# Nanobody substitutions against a ribonuclease P protein component

The target is the ribonuclease P protein component from the Parcubacteria group.

Target sequence: MLAKKYRLPVHKIFKIRGRTSGNNYFSVKITGNTLGFNRFGAVIGAKVSKKAVVRNKLRRLIFNTVRQNYKNMESPSGLDVLIIMKPAAVNLSEQEIKNLIIGALQRYVQ

Starting nanobody, numbered sequentially along the chain: QVQLVESGGGLVQPRGSLRLSCAASGFIGDFDFMSWYRQAPGKEREMVSTIFIRQNKLNYSDSVKGRFTISRDNAKNTVYLHMNSLKPEDTAVYYCNAGVGNEYPWGQGTQVTVSS

Folding the sequences together gives this model.
């Protein structure tokens, strides 16, 4: 599980403004920070699933994917990165979601 | 529109080898990743191997580690799956799939049959 230090606090999630990129399955918002390390947030809305259990499972999948595949959280030019899941992603397997997240992180996050 | 075409499937004896190819066309630039999946009759599609282009990261399922190798030919937009030490349980339709910009295409599949 991704350590809490590297997760965006709730109040930052609703204030993050920055470059928005993505694909048909999720959006990625990225802005600089001054902390010297990267932070990640995940938003799964009710449009993706009405069940909180499913949304929490997807959130954990995103954070575990980040932890397993983006090992260097320390960076002189740290980034706040918000991943916003889109409804189309509900039809993907867990492995497909992981691949799409890894691909996007490698494109947008060093 | 991005298209993926698999080739190289066939009938092979146990402990034999095959090389599958996935050729990509219909886009400009590079992939984010390309994956091989397989689906045996009556089973769910499972990931076999993935290559992530930007960091050149290779992932393998536990069932194929040490036997299969994924590689890429940058000049041809082609990804290969080198399958060695094939077993009857490797019998499946093998599909390639890719992340390319805003698209997530799948190929049509190629049959691999490992006879006993």
């Amino acid at each position: 599980m991704l350590a809490k230090k590297y997760r965006l606090p709730v109040h930052k999630i609703f204030k993050i403004r920055g470059r928005t990129s993505g694909n048909n399955y999720f959006s990625v918002k990225i802005t600089g920070n001054t902390l010297g390390f990267n932070r990640f947030g995940a938003v799964i809305g009710a449009k993706v699933s009405k069940k909180a259990v499913v949304r929490n499972k997807l959130r954990r999948l995103i954070f575990n994917t980040v932890r397993q595949n983006y090992k260097n959280m320390e960076s002189p030019s740290g980034l706040d990165v918000l991943i916003i899941m889109k409804p189309a992603a509900v039809n993907l397997s867990e492995q497909e979601i992981k691949n799409l997240i890894i691909g996007a992180l490698q494109r947008y996050v060093q | 529109q991005v298209q993926l075409v698999e080739s190289g499937g066939g009938l092979v004896q146990p402990r034999g080898s095959l090389r599958l190819s996935c050729a990509a066309s219909g886009f400009i630039g590079d992939f984010d990743f390309m994956s091989w999946y397989r689906q045996a009759p009556g089973k769910e599609r499972e990931m076999v191997s993935t290559i992530f282009i930007r960091q050149n990261k290779l992932n393998y399922s536990d069932s194929v580690k040490g036997r299969f190798t994924i590689s890429r030919d940058n000049a041809k937009n082609t990804v290969y799956l080198h399958m060695n030490s094939l077993k009857p349980e490797d019998t499946a339709v093998y599909y390639c799939n890719a992340g390319v910009g805003n698209e997530y295409p799948w190929g049509q599949g190629t049959q691999v049959t490992v006879s006993s």

All structures here were modeled, so every effect on binding is a prediction and not a measurement.

## CDR2 and the target's Q106 and R107

The double mutant F52T/R54W ranked far lower than the starting design. In that design's CDR2, F52 packed against the target's N99 and I102, while R54 lay against target Q106 and R107. The mutant could not be placed reliably on the target, leaving no new contacts to inspect. A smaller side chain at 52 or a bulkier ring at 54 could have been responsible, so the starting design remained the incumbent, the best so far.

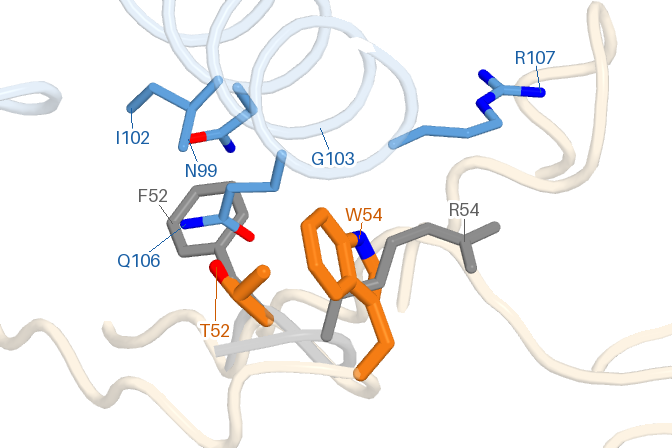
F52T/R54W laid onto the earlier pose near N99, I102, Q106 and R107, with old side chains gray, new ones orange and target residues blue. The close-ups each come from a single predicted structure, whose polar contacts are dashed; the description keeps to bonds found in a majority of the models.

R54I on its own was a better predicted binder and became the incumbent. Arginine had put a positive charge beside the target's positive R107. Isoleucine still packed against Q106 and R107, probably without that repulsion. The binder's backbone at 32, 54 and 55 gained hydrogen bonds to target Q106, and its Q55 bonded to that residue's backbone, although its D32 stopped touching target G103.

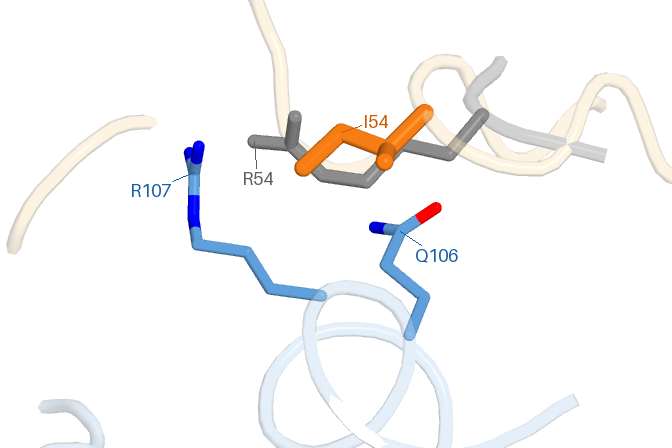
R54I beside the target's Q106 and R107.

## CDR3 and CDR1 around the target's L100

Y104L, in CDR3, was superior by the score and was carried forward with R54I. Tyrosine had rested on the target's Y25, L92, E96 and L100 and hydrogen-bonded to E96. Leucine kept the packing without the bond, and may simply have fitted this largely hydrophobic patch better. The binder's framework W106 now packed against and bonded to E96, and its N102 met target N23. The gain came despite lost hydrogen bonds from the binder's Y37 and T50 to target N99, and from its D32 backbone to target Q106.

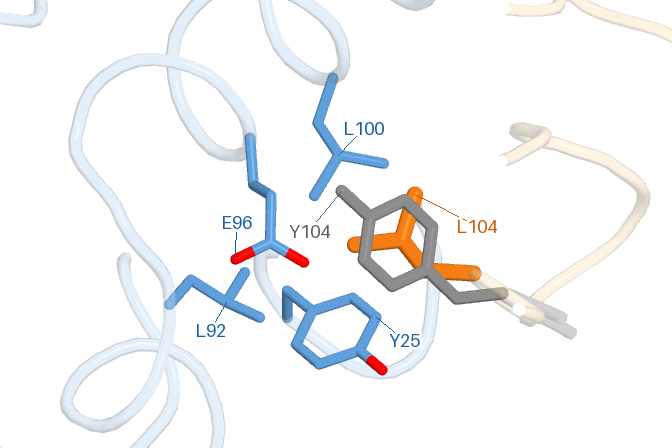
Y104L among the target's Y25, L92, E96 and L100.

The CDR1 mutant F33Y was a much poorer predicted binder than the incumbent. Both rings packed against the target's N99 and L100, but in the mutant the binder's N102 lost a backbone hydrogen bond to target N24, and its L104 left target E96. One plausible reading is that the added hydroxyl found no partner and disturbed the neighboring CDR3. Burying a polar group is costly when nothing replaces its bonds to water.

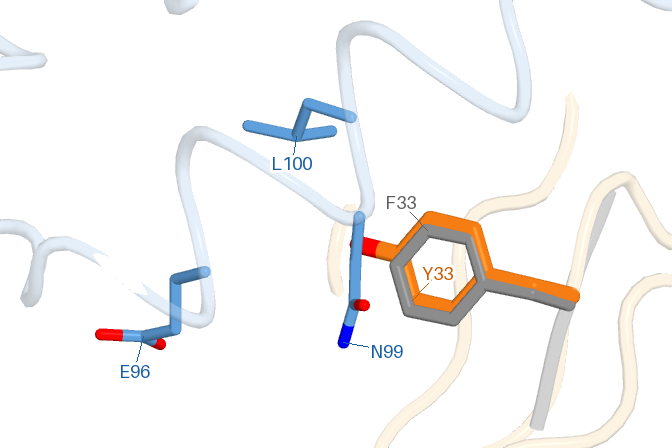
F33Y with the target's E96, N99 and L100.

F31Y/F33I ranked far below the incumbent, and its position on the target was uncertain. The binder's F31 had bonded to target R107 through its backbone, which tyrosine could in principle also do. Replacing the flat F33 ring over target N99 and L100 with a branched side chain was therefore the likelier problem, though this pair could not establish it.

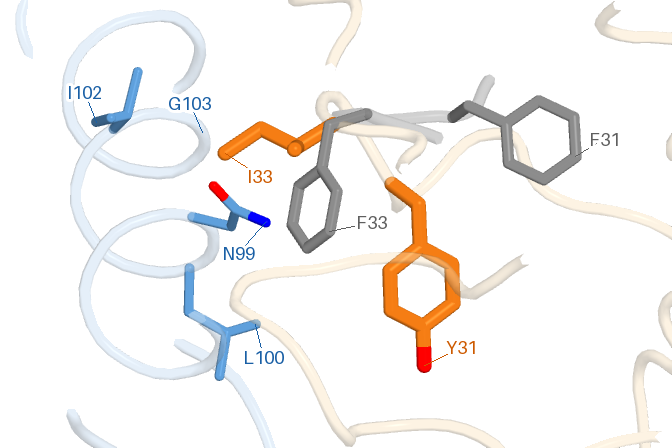
F31Y/F33I laid onto the earlier pose, with the target's N99, L100, I102 and G103.

## CDR2 and the surface from N99 to Q106

F52L was greatly inferior by the score. The binder's phenylalanine had covered target N99 and I102, whereas the leucine mutant had no dependable pose. Because leucine is also hydrophobic, the result suggested that the size and flat shape of the ring mattered as well.

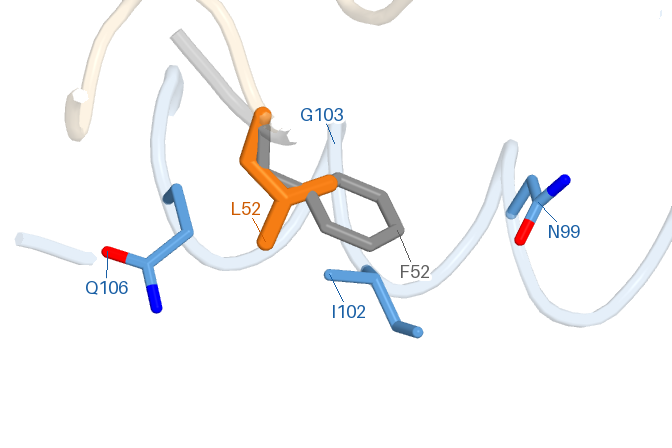
F52L facing the target's N99, I102, G103 and Q106.

Q55R/K57Q ranked higher and became the incumbent, joining R54I and Y104L. Like the glutamine before it, the binder's R55 packed against target Q106 and bonded to it through the backbone. At 57, lysine had hydrogen-bonded to target N69, while glutamine, which can both donate and accept hydrogen bonds, reached Q106 as well. The binder's Y37 also recovered its bond to target N99. The richer network may explain the gain, but neither substitution could be credited alone.

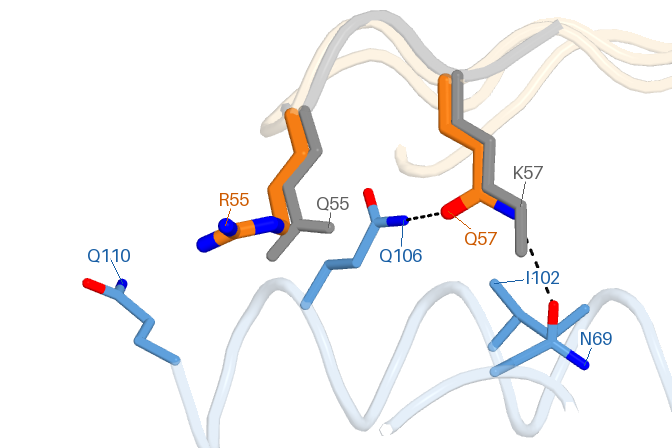
Q55R/K57Q near the target's N69, I102, Q106 and Q110.

S35K produced a far poorer predicted binder, for which no binding arrangement could be trusted. The small S35, at the end of the binder's CDR1, had hydrogen-bonded to target N99. Lysine can donate hydrogen bonds too, but its long, charged side chain probably had no room there.

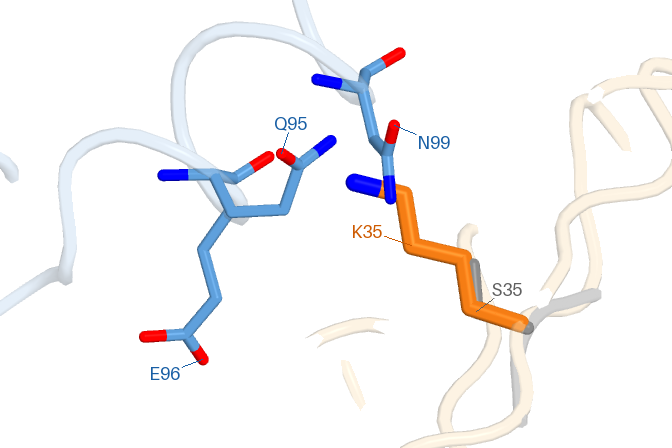
S35K laid onto the earlier pose beside the target's Q95, E96 and N99.

R55F was inferior to the incumbent by the score. Phenylalanine preserved both the packing against target Q106 and the backbone hydrogen bond to it, so the contacts did not explain the drop. A flexible polar side chain may have suited these polar surroundings better than a hydrophobic ring.

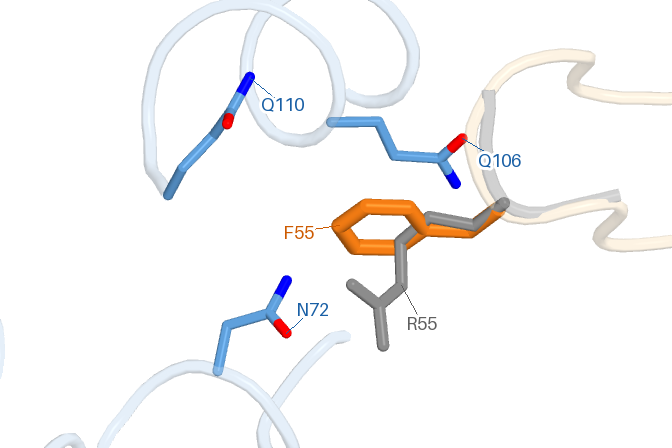
R55F near the target's N72, Q106 and Q110.

Q57D ranked about level with the incumbent, which kept its glutamine. The shorter aspartate held on to the hydrogen bond with target Q106 and gave up the one with N69. The N69 bond thus appeared dispensable, at least while the link to Q106 remained.

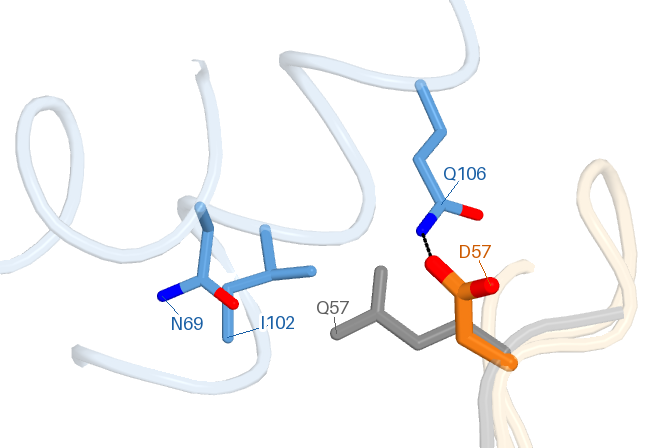
Q57D with the target's N69, I102 and Q106.

With F52S, the design ranked much lower. In the incumbent, the binder's F52 touched target Q106 as well as N99 and I102, but the serine mutant settled into no convincing pose. Serine presumably left most of the ring's space empty.

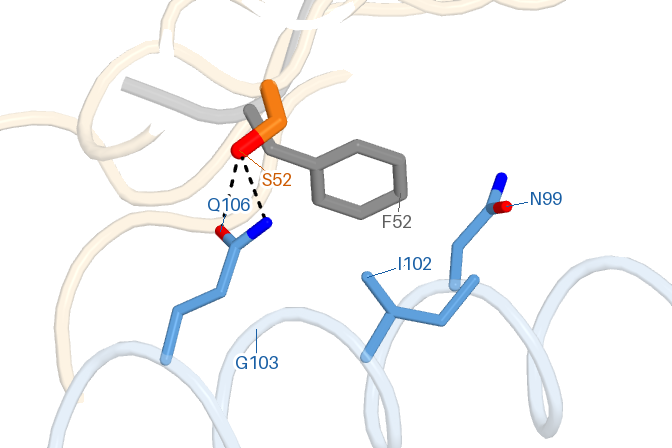
F52S opposite the target's N99, I102, G103 and Q106.

F52K was likewise a much poorer predicted binder, again without a reliable placement. Lysine is long enough to reach toward target N99, I102 and Q106, but it offers no flat face and would bring a charge against I102. Length evidently did not substitute for the ring.

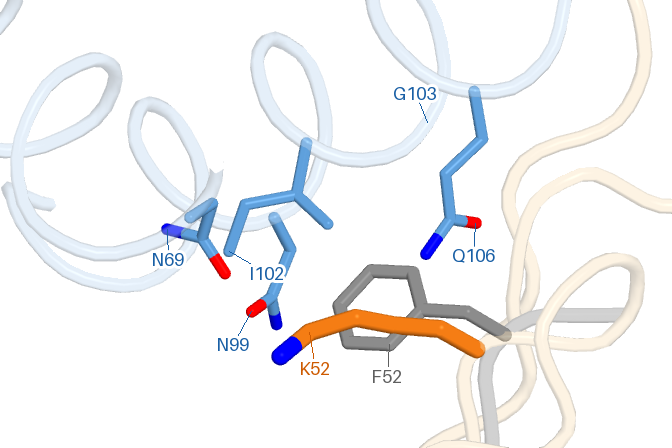
F52K with the target's N69, N99, I102, G103 and Q106.

## The CDR3 loop and the flanks of the interface

G101E was essentially tied by the score and was not retained. Both glycine and glutamate at this CDR3 position only grazed target N23, so the added charge probably had little to act on. The binder's T50 regained its hydrogen bond to target N99, with no evident benefit.

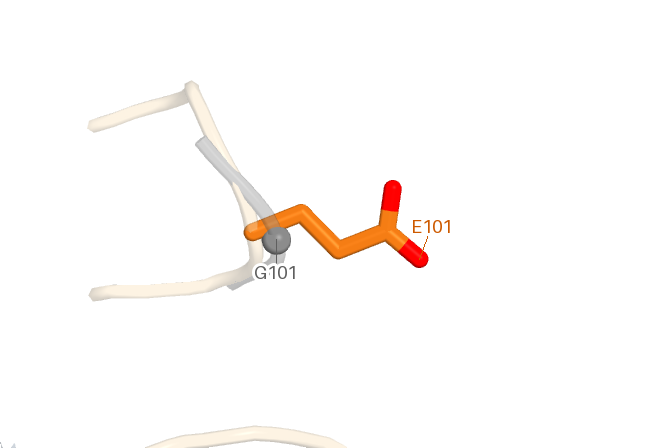
G101E, with no target residue close enough to be drawn.

N102G was a comparable predicted binder, and the incumbent stayed. Removing the binder's asparagine side chain ended its packing against target N23, but the backbone hydrogen bonding to target N24 survived, and the bond from binder T50 to target N99 reappeared. This position seemed to work mainly through its main chain.

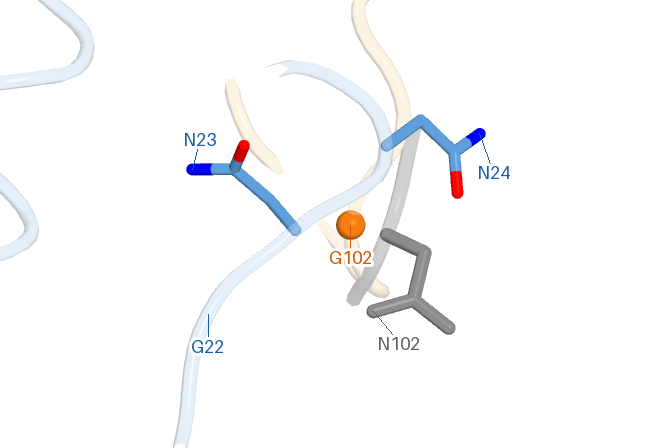
N102G beside the target's G22, N23 and N24.

I54Y/L104Y ranked lower than the incumbent. The binder's Y54 packed against target Q106 and R107 as isoleucine had, and Y104 restored the original hydrogen bond to target E96. However, binder W106 lost its hold on E96, and the F31 backbone released target R107. New contacts from binder T50 to target N99 and from F52 to target G103 apparently did not compensate. The result agreed with the earlier preference for leucine at 104, but left the separate effect of Y54 unknown.

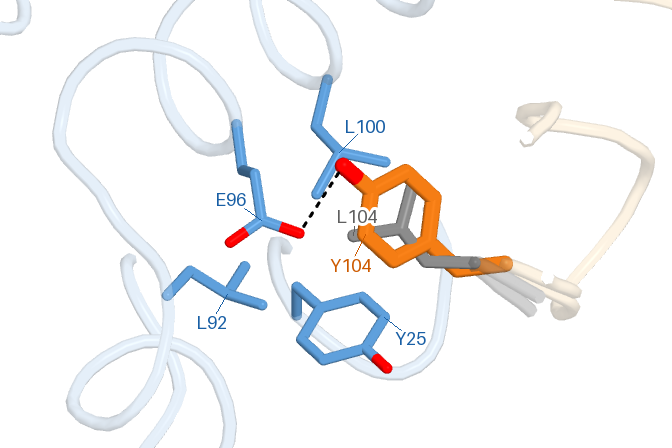
The L104Y substitution among the target's Y25, L92, E96 and L100.

F31D made no appreciable difference to the ranking and was not adopted. An acid near the target's R107 might have been expected to form a salt bridge, yet aspartate made only the backbone hydrogen bond that phenylalanine had made. The ring at binder position 31 therefore appeared to contribute little to the interface.

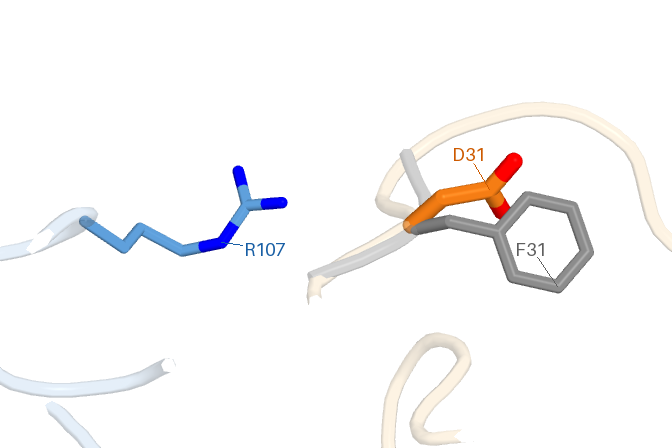
F31D next to the target's R107.

N102H was roughly equal to the incumbent by the score, so asparagine stayed. Histidine kept the packing against target N23 and the main-chain bonding to N24, and added a hydrogen bond to the backbone of target G22. Binder T50 again bonded to target N99. Extra bonds do not guarantee a gain, perhaps because the same groups would otherwise bond to water.

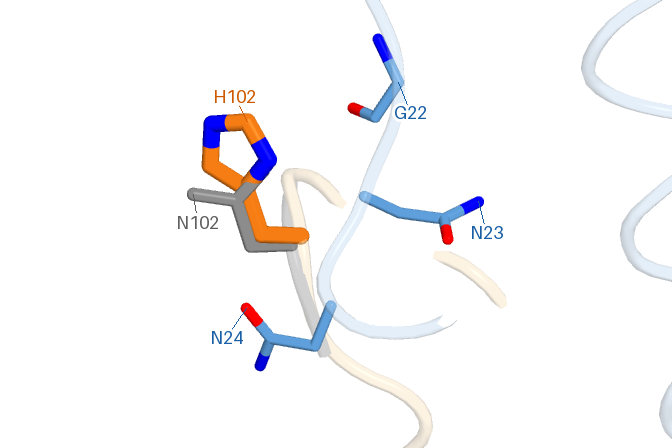
N102H beside the target's G22, N23 and N24.

## Binder positions facing the target's N99

F52E ranked far lower, and the model could not place it with confidence. Glutamate replaced the ring lying on target N99, I102 and Q106 with a negative charge. Since leucine, serine and lysine had also fared badly, loss of the aromatic surface was the simplest shared explanation.

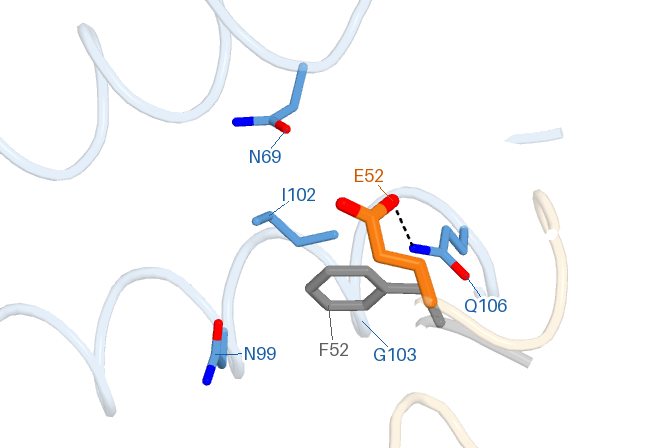
F52E with the target's N69, N99, I102, G103 and Q106.

S35E was also a far poorer predicted binder, with no well-defined pose to replace the one in which serine bonded to target N99. Both a positive and a negative residue had now been costly at binder position 35. That pointed to limited room, or intolerance of a buried charge of either sign.

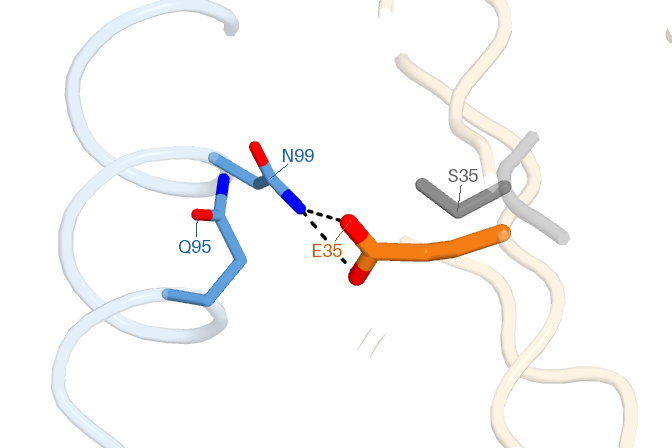
S35E beside the target's Q95 and N99.

## The interface as a whole

The best design carried R54I/Q55R/K57Q/Y104L. It ranked far higher than the starting nanobody, and its interface was predicted with confidence.

Final sequence: QVQLVESGGGLVQPRGSLRLSCAASGFIGDFDFMSWYRQAPGKEREMVSTIFIIRNQLNYSDSVKGRFTISRDNAKNTVYLHMNSLKPEDTAVYYCNAGVGNELPWGQGTQVTVSS

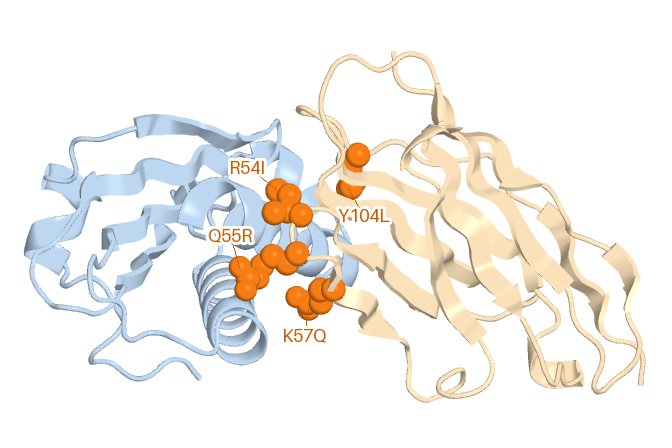
The final complex, with the target pale blue, the binder pale orange and the side chains that differ from the start as orange spheres.

The predictions favor a binder that fits closely around the target's N99, L100 and I102. That means phenylalanine at binder positions 33 and 52, and a small hydrogen-bonding serine at 35, with framework Y37 also bonding to N99. Every mutant that altered 33, 35 or 52 ranked far lower.

Toward the target's Q106 and R107, the predictions favor an uncharged aliphatic residue such as isoleucine at binder position 54, arginine over phenylalanine at 55, and a hydrogen-bonding partner for Q106, glutamine or aspartate, at 57. The binder's D30 and D32 formed salt bridges with R107 in the final model, though neither was varied. On the target's Y25, L92, E96 and L100, leucine is favored over tyrosine at binder position 104, with the binder's W106 engaging E96. Binder positions 31 and 102 appear to act mainly through their backbones, and like 101 they tolerated the single substitutions tried.

The features to avoid, on these predictions, are a missing ring at 52, an added hydroxyl at 33, a long charged side chain at 35, and a positive charge at 54 beside the target's R107.